# Designing a minibinder for a Candida Pop8-like protein

The target is a ribonucleases P/MRP subunit Pop8-like domain-containing protein from Candida, possibly just one domain of it: MTEEITIHNTKLTSNIWYYMNLRIVPQPDIPLTNNNNTNLEESFNKIKIDPSIWKSLILKSMNKLYGLIGESIPFEILSQTTTTTTTTTHDNSIIIKIYKQDYEKFNNGLFSYIFSLNDYYGIDINCYIKIEKSGEFLGLVI

The starting design is an 83-residue minibinder: SAELDRLERELERVLDELEARPSPALMRRVDRIKRRIADVARRLGSPDATERANRIVYRVLSRRARPGERPQDFLRRRRRAAQ

Folding the sequences together gives this model.
Amino acid sequence: MTEEITIHNTKLTSNIWYYMNLRIVPQPDIPLTNNNNTNLEESFNKIKIDPSIWKSLILKSMNKLYGLIGESIPFEILSQTTTTTTTTTHDNSIIIKIYKQDYEKFNNGLFSYIFSLNDYYGIDINCYIKIEKSGEFLGLVI
Amino acid sequence: SAELDRLERELERVLDELEARPSPALMRRVDRIKRRIADVARRLGSPDATERANRIVYRVLSRRARPGERPQDFLRRRRRAAQ
């Protein structure tokens, strides 16, 4: 029984948590296939975004809209592993845990930053962070 | 609660069966059990129940994930295999 009394004593705070399933998506109205020589969609669907880059992108998105105050708002990436299997195509998504009181700020801030994957992965596609699912119950967000 | 314990065991059984014999029906059962767990936690109305419901689903999926695979990636892989 190593579950901390803190887990039970945070029962007053377990209703204060909120979970968001985030995915990096191409900016609307930008074709992923511009000509017959390149299939950017295929390249985009094969990348796997590193957790440190995810953290950086979330911080920049919040900074873009709210400045340093937004950057100071805490969040936790629930998946701490650095890799997924190379045989599995991923939708470039993560789940974050935030305080429920901050959900409006994340809801507004995350898509506000348009970024290119070129500097990270050599794919010149403009993207933003989209909230796919969110809620108080993690099981319904994953 | 005894209901959450039962749902946890049911989820584990269905996930084991899904791995052995993927099917859309089994994947729908997984989704339904996840909803039932959330519904039970909501009816109980306590922070402890909410935390336990969240921990159950995440833990059951994490134990079955491949090394380095996240629970959400596991579900996507299983859903894809079940099509």
């Amino acid at each position: 029984m190593t579950e901390e009394i803190t887990i039970h004593n945070t029962k007053l705070t377990s209703n204060i948590w909120y979970y968001m399933n985030l995915r990096i998506v191409p900016q609307p109205d930008i074709p992923l296939t511009n000509n017959n020589n390149t299939n950017l969609e295929e390249s985009f669907n094969k990348i796997k975004i590193d957790p440190s880059i995810w953290k950086s992108l979330i911080l920049k998105s919040m900074n873009k809209l709210y400045g340093l105050i937004g950057e100071s708002i805490p969040f936790e990436i629930l998946s701490q592993t650095t890799t997924t299997t190379t045989t599995t195509t991923h939708d470039n998504s993560i789940i974050i845990k935030i305080y429920k009181q901050d959900y409006e700020k994340f809801n507004n801030g995350l898509f506000s930053y348009i970024f290119s994957l070129n500097d990270y992965y050599g794919i010149d596609i403009n993207c933003y962070i989209k909230i796919e699912k969110s809620g108080e119950f993690l099981g319904l967000v994953i | 609660s005894a209901e959450l314990d039962r749902l946890e065991r049911e989820l584990e059984r269905v996930l084991d069966e899904l791995e052995a014999r993927p099917s859309p029906a089994l994947m729908r059962r997984v989704d339904r059990i996840k909803r039932r767990i959330a519904d039970v936690a909501r009816r109980l109305g306590s922070p402890d129940a909410t935390e336990r419901a969240n921990r159950i689903v995440y833990r059951v999926l994490s134990r079955r994930a491949r090394p380095g695979e996240r629970p959400q990636d596991f579900l996507r892989r299983r859903r894809r295999a079940a099509q």

The site centers on target residues F137, L138, G139, L140 and I142, a largely hydrophobic stretch in and around a short helix. Binder helices 2, 3 and 4 meet this stretch, and binder R70 and Q72 reach the target strand at S93 and I95. All structures and binding effects here are computed, not measured.

Each candidate makes substitutions in the incumbent, the best binder so far.

## Around the target's short helix

What follows from A38F, P71D and R76K? Binder A38 rests against target F137 and L140, P71 grazes target I142, and R76 has no lasting contact.

The candidate is predicted to bind worse and is set aside. It has no reliable placement on the target. Phenylalanine may crowd the space at 38, or aspartate may suit the hydrophobic target I142 poorly.

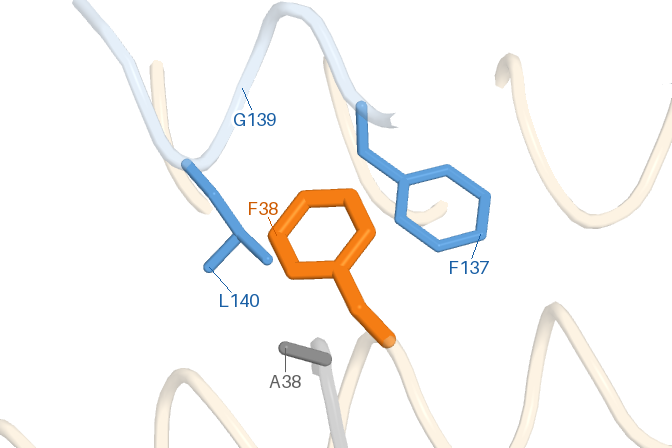
A38F beside target F137, G139 and L140, with the old side chain gray, the new one orange and target residues blue. Here and below, any dashes link polar atoms that lie close in one sampled model; the text goes by what most predictions agree on, which may be fewer bonds.

How do N54V and E69H fare? Binder N54, on helix 3, lies against target F137 and L138 and hydrogen-bonds to the latter's backbone. Binder E69 sits in a loop without a steady partner.

The pair is predicted to weaken binding, and no convincing complex emerges. Valine's side chain cannot form hydrogen bonds, a plausible cause, though E69H may contribute.

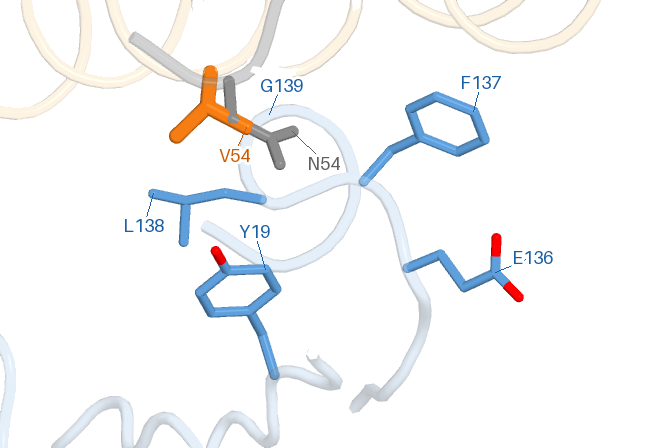
N54V overlaid on the incumbent's pose, near target E136, F137 and L138.

What about A38D with D48S? Binder A38 faces target F137 and L140 from helix 2, while D48 on helix 3 makes no regular contact.

Binding is predicted to be weaker, with the binder's position uncertain. Burying a carboxylate between hydrophobic side chains is costly, making A38D the likelier cause.

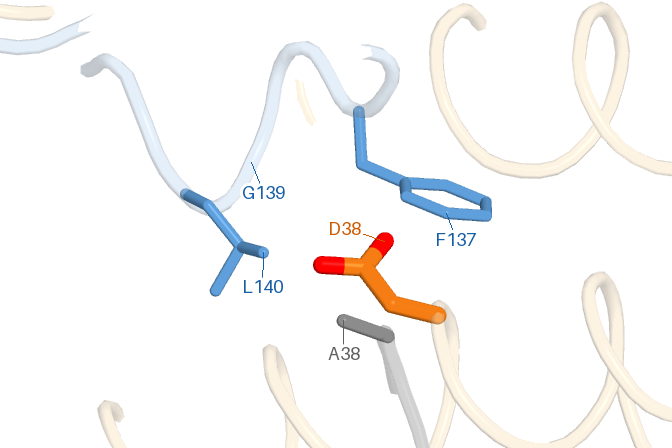
A38D with target F137, G139 and L140.

How does the binder respond to K34I, R42E and Q72E? Its K34 hydrogen-bonds to the backbone of target G139, R42 leans on target F137, and Q72 meets target I95 and I142.

It is predicted to bind worse and cannot be placed with confidence. Two new carboxylates near hydrophobic surface may be unfavorable, but three contacts change at once, so none can be singled out.

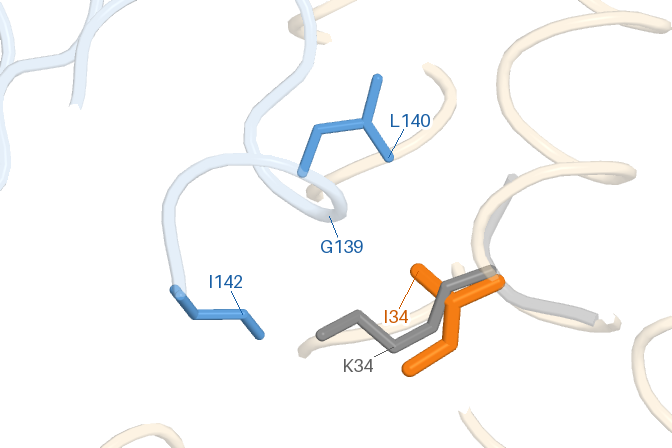
K34I overlaid on the incumbent's pose, near target G139, L140 and I142.

What do K34M and E51D do? Binder K34 supplies that hydrogen bond to target G139, and E51 on helix 3 has no steady partner.

They are predicted to strengthen binding greatly, and both enter the incumbent. Binder M34 packs against target G139, while D51 stays out of contact. The pose shifts, bringing binder N54 onto target Y19 and loosening binder L61 from target I142. Glycine leaves the backbone exposed, and a flexible, uncharged methionine may lie over it more comfortably than lysine, although E51D's share is unknown.

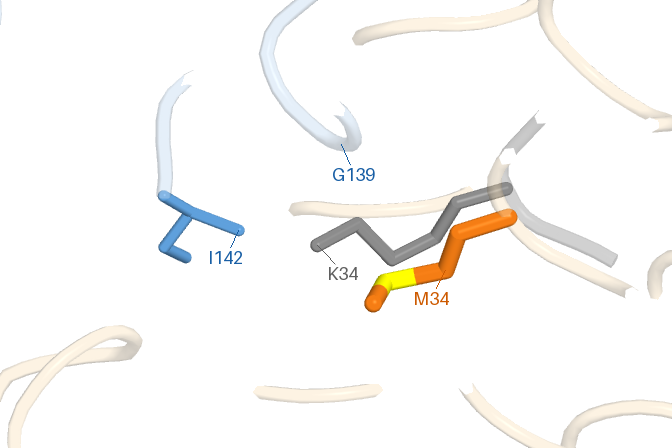
K34M with target G139 and I142.

## The polar loop and the hydrophobic center

What is the effect of R70L and D73Q? Binder R70, in a loop, forms a salt bridge with target D91 and a hydrogen bond to the backbone of target S93. Binder D73, on helix 4, holds its negative charge near that same aspartate.

Predicted binding is about the same, so the incumbent stays. Binder L70 touches target S79 and I94, while Q73 hydrogen-bonds to target T89 and rests against it and target D91. New contacts and reduced repulsion may offset the arginine's lost bonds.

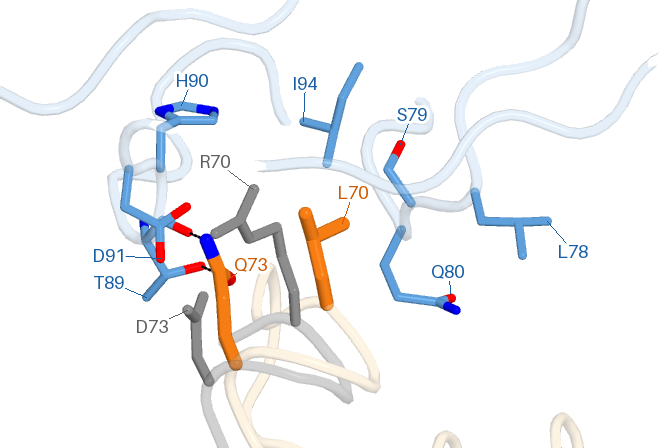
R70L and D73Q among target S79, T89, D91 and I94.

Where do R42E, S46D and S62A lead? Of the three original binder residues, only R42 on helix 2 steadily touches the target, at F137.

This candidate is predicted to bind far worse, with no dependable pose. Arginine can lay its long side chain along an aromatic ring, which the shorter, negative glutamate probably does less well. The other substitutions may also matter.

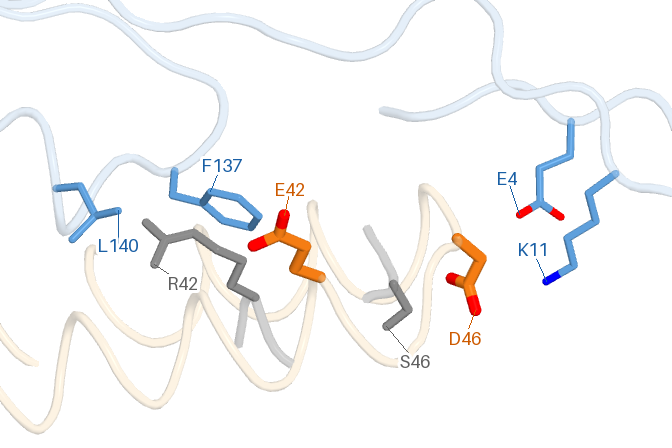
R42E and S46D with target E4, K11, F137 and L140.

What happens with M34K and V40A, both on helix 2? Binder M34 covers target G139, and V40 has no regular target contact.

They are predicted to weaken binding, so methionine stays. The restored lysine touches target L140 but lies near the positive target K133, as does binder R79. Binder L61 regains target I142, yet N54 loses target Y19 and a hydrogen bond to the backbone of target E136, and Y58 loses target L138. Repulsion may disturb the fit, supporting a role for methionine, though V40A clouds the comparison.

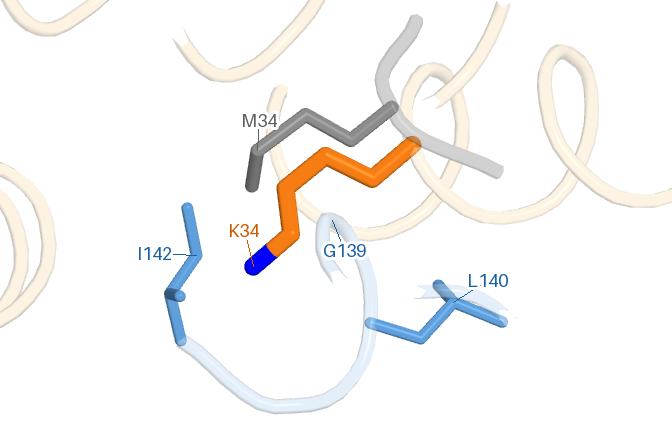
M34K with target G139, L140 and I142.

How do N54S, Q72E and R76D compare with the incumbent? Binder N54 touches target Y19, F137 and L138 and hydrogen-bonds to the target backbone at E136 and L138. Binder Q72 meets target I95 and I142, and R76 now forms a salt bridge with target D91.

Much weaker binding is predicted, and the placement is unresolved. Serine is probably too short to keep both backbone bonds, and aspartate at 76 could turn attraction into repulsion.

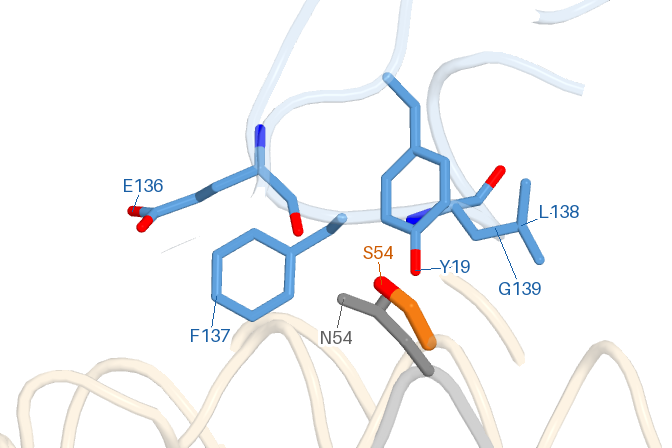
N54S overlaid on the incumbent's pose, near target Y19, E136 and L138.

What comes of A38I, Y58F and R76Y? Binder A38 sits against target F137 and L140, and R76 pairs with target D91. Binder Y58 touches target L78 and L138 and hydrogen-bonds to the backbone of target S79.

The set is predicted to weaken binding sharply and yields no trustworthy pose. Branched isoleucine may not fit alanine's space, and tyrosine cannot keep the salt bridge. The effect of Y58F cannot be separated from these.

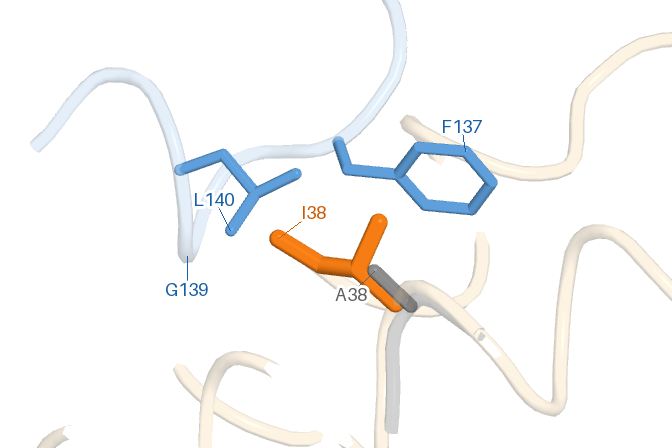
A38I overlaid on the incumbent's pose, near target F137 and L140.

## The two ends of the hydrophobic stretch

What do S23T and P71I bring? Binder S23 is in a loop with no steady target contact, and P71 on helix 4 only brushes target I142.

The candidate is predicted to bind better and becomes the incumbent. Binder I71 packs against target L138 and I142, while Q72 gives up its contact with the latter. Since binder T23 remains unengaged, fuller hydrophobic coverage by isoleucine is the likelier explanation.

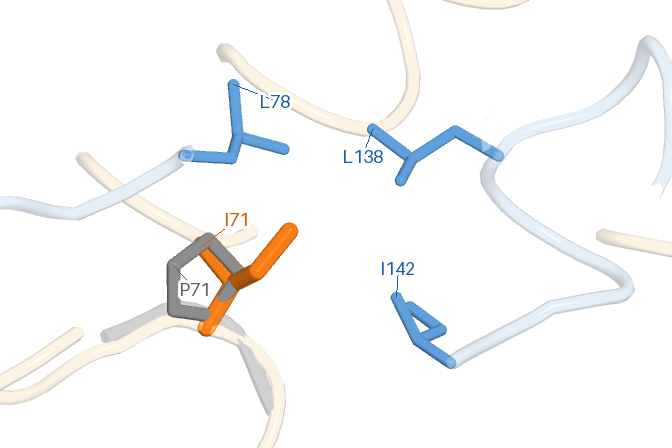
P71I near target L78, L138 and I142, with the earlier binder overlaid on the candidate's pose.

How do R43L and T50L turn out? Binder R43 has no lasting partner, and T50 on helix 3 touches target F137.

They are predicted to weaken binding greatly. Binder L50 still reaches that ring, but binder A41 loses contact with it, and M34 leaves target G139. The larger leucine may wedge helix 2 away, although R43L alters that helix directly.

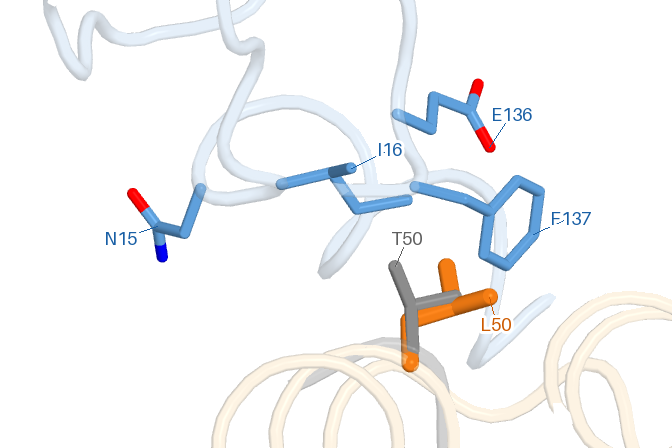
T50L with target N15, I16, E136 and F137.

## The rim and the face of helix 3

What changes with L44M and R80K? Binder L44 on helix 2 does not regularly reach the target, and R80 on helix 4 skims target T89.

Predicted binding is essentially unchanged, and neither is kept. Neither new residue engages the target, suggesting that these conservative swaps fall outside the main interface.

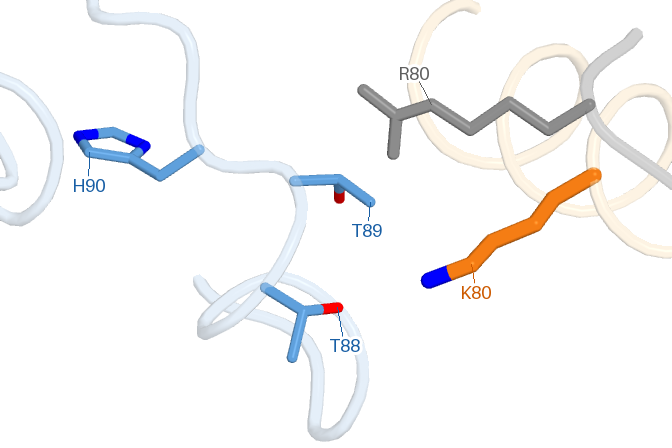
R80K with target T88, T89 and H90.

What about R9A, E17A and S62T? Binder R9 and E17, on helix 1, have no regular target partners, and S62 on helix 3 lightly touches target Q80.

The candidate is predicted to bind about as well as the incumbent, which stays. None of the replacements makes steady contact, so these side chains probably contribute little.

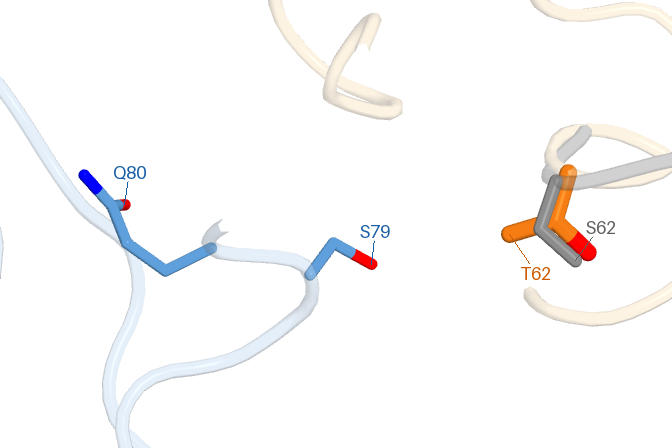
S62T with target S79 and Q80.

What results from L44I, L61E and R76Y? In this incumbent, binder L44 is unengaged, L61 grazes target I142, and R76 just reaches target H90 and S93.

A large loss of binding is predicted, with no well-defined complex. Such light contacts do not readily explain it. Glutamate near the hydrophobic target I142, or losing a positive charge near target D91, might contribute.

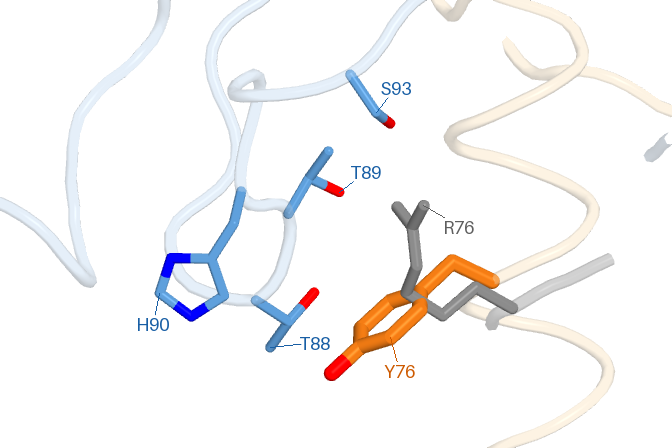
R76Y overlaid on the incumbent's pose, near target T89, H90 and S93.

How do S46G, N54S and V57I fare? Binder S46 is a loop residue without steady contact. Binder N54 bonds to the target backbone at E136 and L138 and touches target Y19 and F137, while V57 lies over target G139.

The candidate is predicted to bind much worse, and its position is uncertain. Serine again may fall short of the backbone, isoleucine may crowd the close approach to target G139, and glycine could loosen the binder's loop.

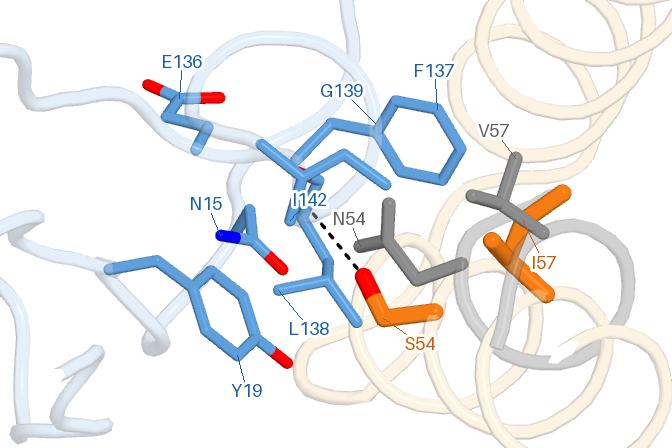
N54S and V57I among target Y19, E136, F137, L138 and G139.

Where do L44F and R80Q lead? Binder L44 on helix 2 lacks a lasting target partner, and R80 on helix 4 only brushes target T89.

Predicted binding stays roughly level, and the incumbent remains. The pose shifts, but neither replacement settles against the target, again suggesting that these positions matter little to the interface.

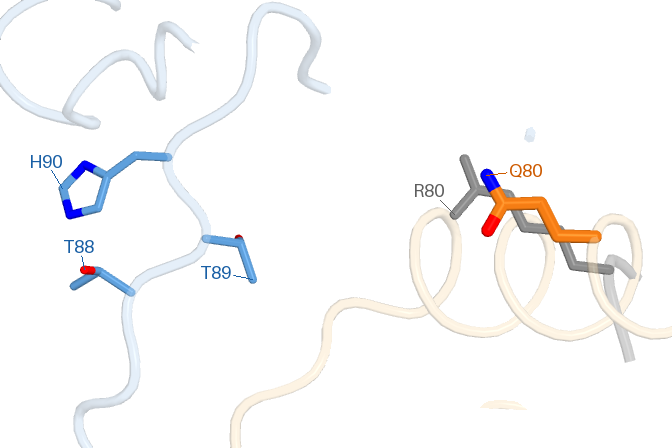
R80Q with target T88, T89 and H90.

What follows from D48E, Y58W and R78M? Binder Y58 on helix 3 now rests on target L138, while D48 and R78 have no steady partners.

These substitutions are predicted to strengthen binding, and all three are kept. Binder W58 spans target L78 and L138, while E48 and M78 stay out of contact. Binder D73 also no longer sits near the like-charged target D91. Tryptophan's broader ring probably covers the leucines better, though reduced repulsion may help and no substitution is tested alone.

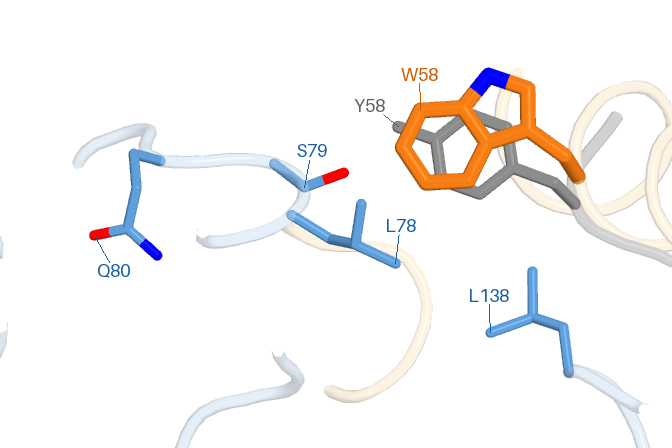
Y58W with target L78, S79, Q80 and L138.

## The whole interface

The best design overall carries S23T, K34M, D48E, E51D, Y58W, P71I and R78M: SAELDRLERELERVLDELEARPTPALMRRVDRIMRRIADVARRLGSPEATDRANRIVWRVLSRRARPGERIQDFLRRMRRAAQ

It is predicted to bind far better than the starting design, and its interface is modelled with confidence.

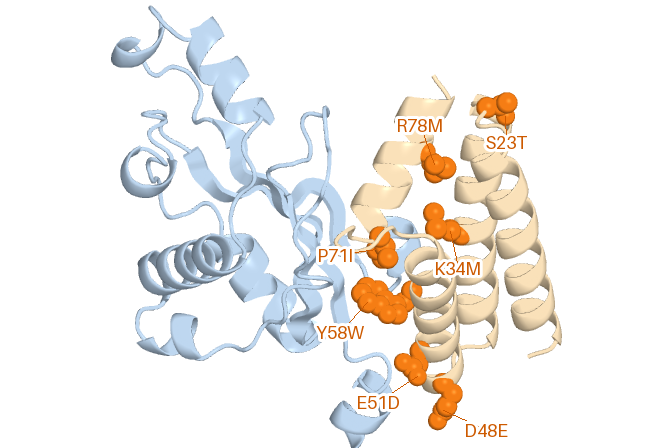
The final complex, with the target pale blue, the binder pale orange and the side chains that differ from the start as orange spheres.

The predictions favor nonpolar cover for the target's hydrophobic stretch: a flexible methionine at binder position 34 over target G139, a broad tryptophan at 58 across target L78 and L138, and isoleucine at 71 against target L138 and I142. Each arrives with other substitutions, so its contribution is inferred.

They also favor keeping binder N54, whose amide bonds to the target backbone at E136 and L138, and compact side chains at binder A38, T50 and V57, where the fit appears tight. Arginine seems to suit binder position 42 beside target F137, and position 76, which ends up in a salt bridge with target D91.

The candidates predicted to bind worse suggest what to avoid in the binder: extra bulk at 38, 50 or 57, loss of the amide at 54, a positive charge at 34, and new negative charges facing the hydrophobic stretch or target D91.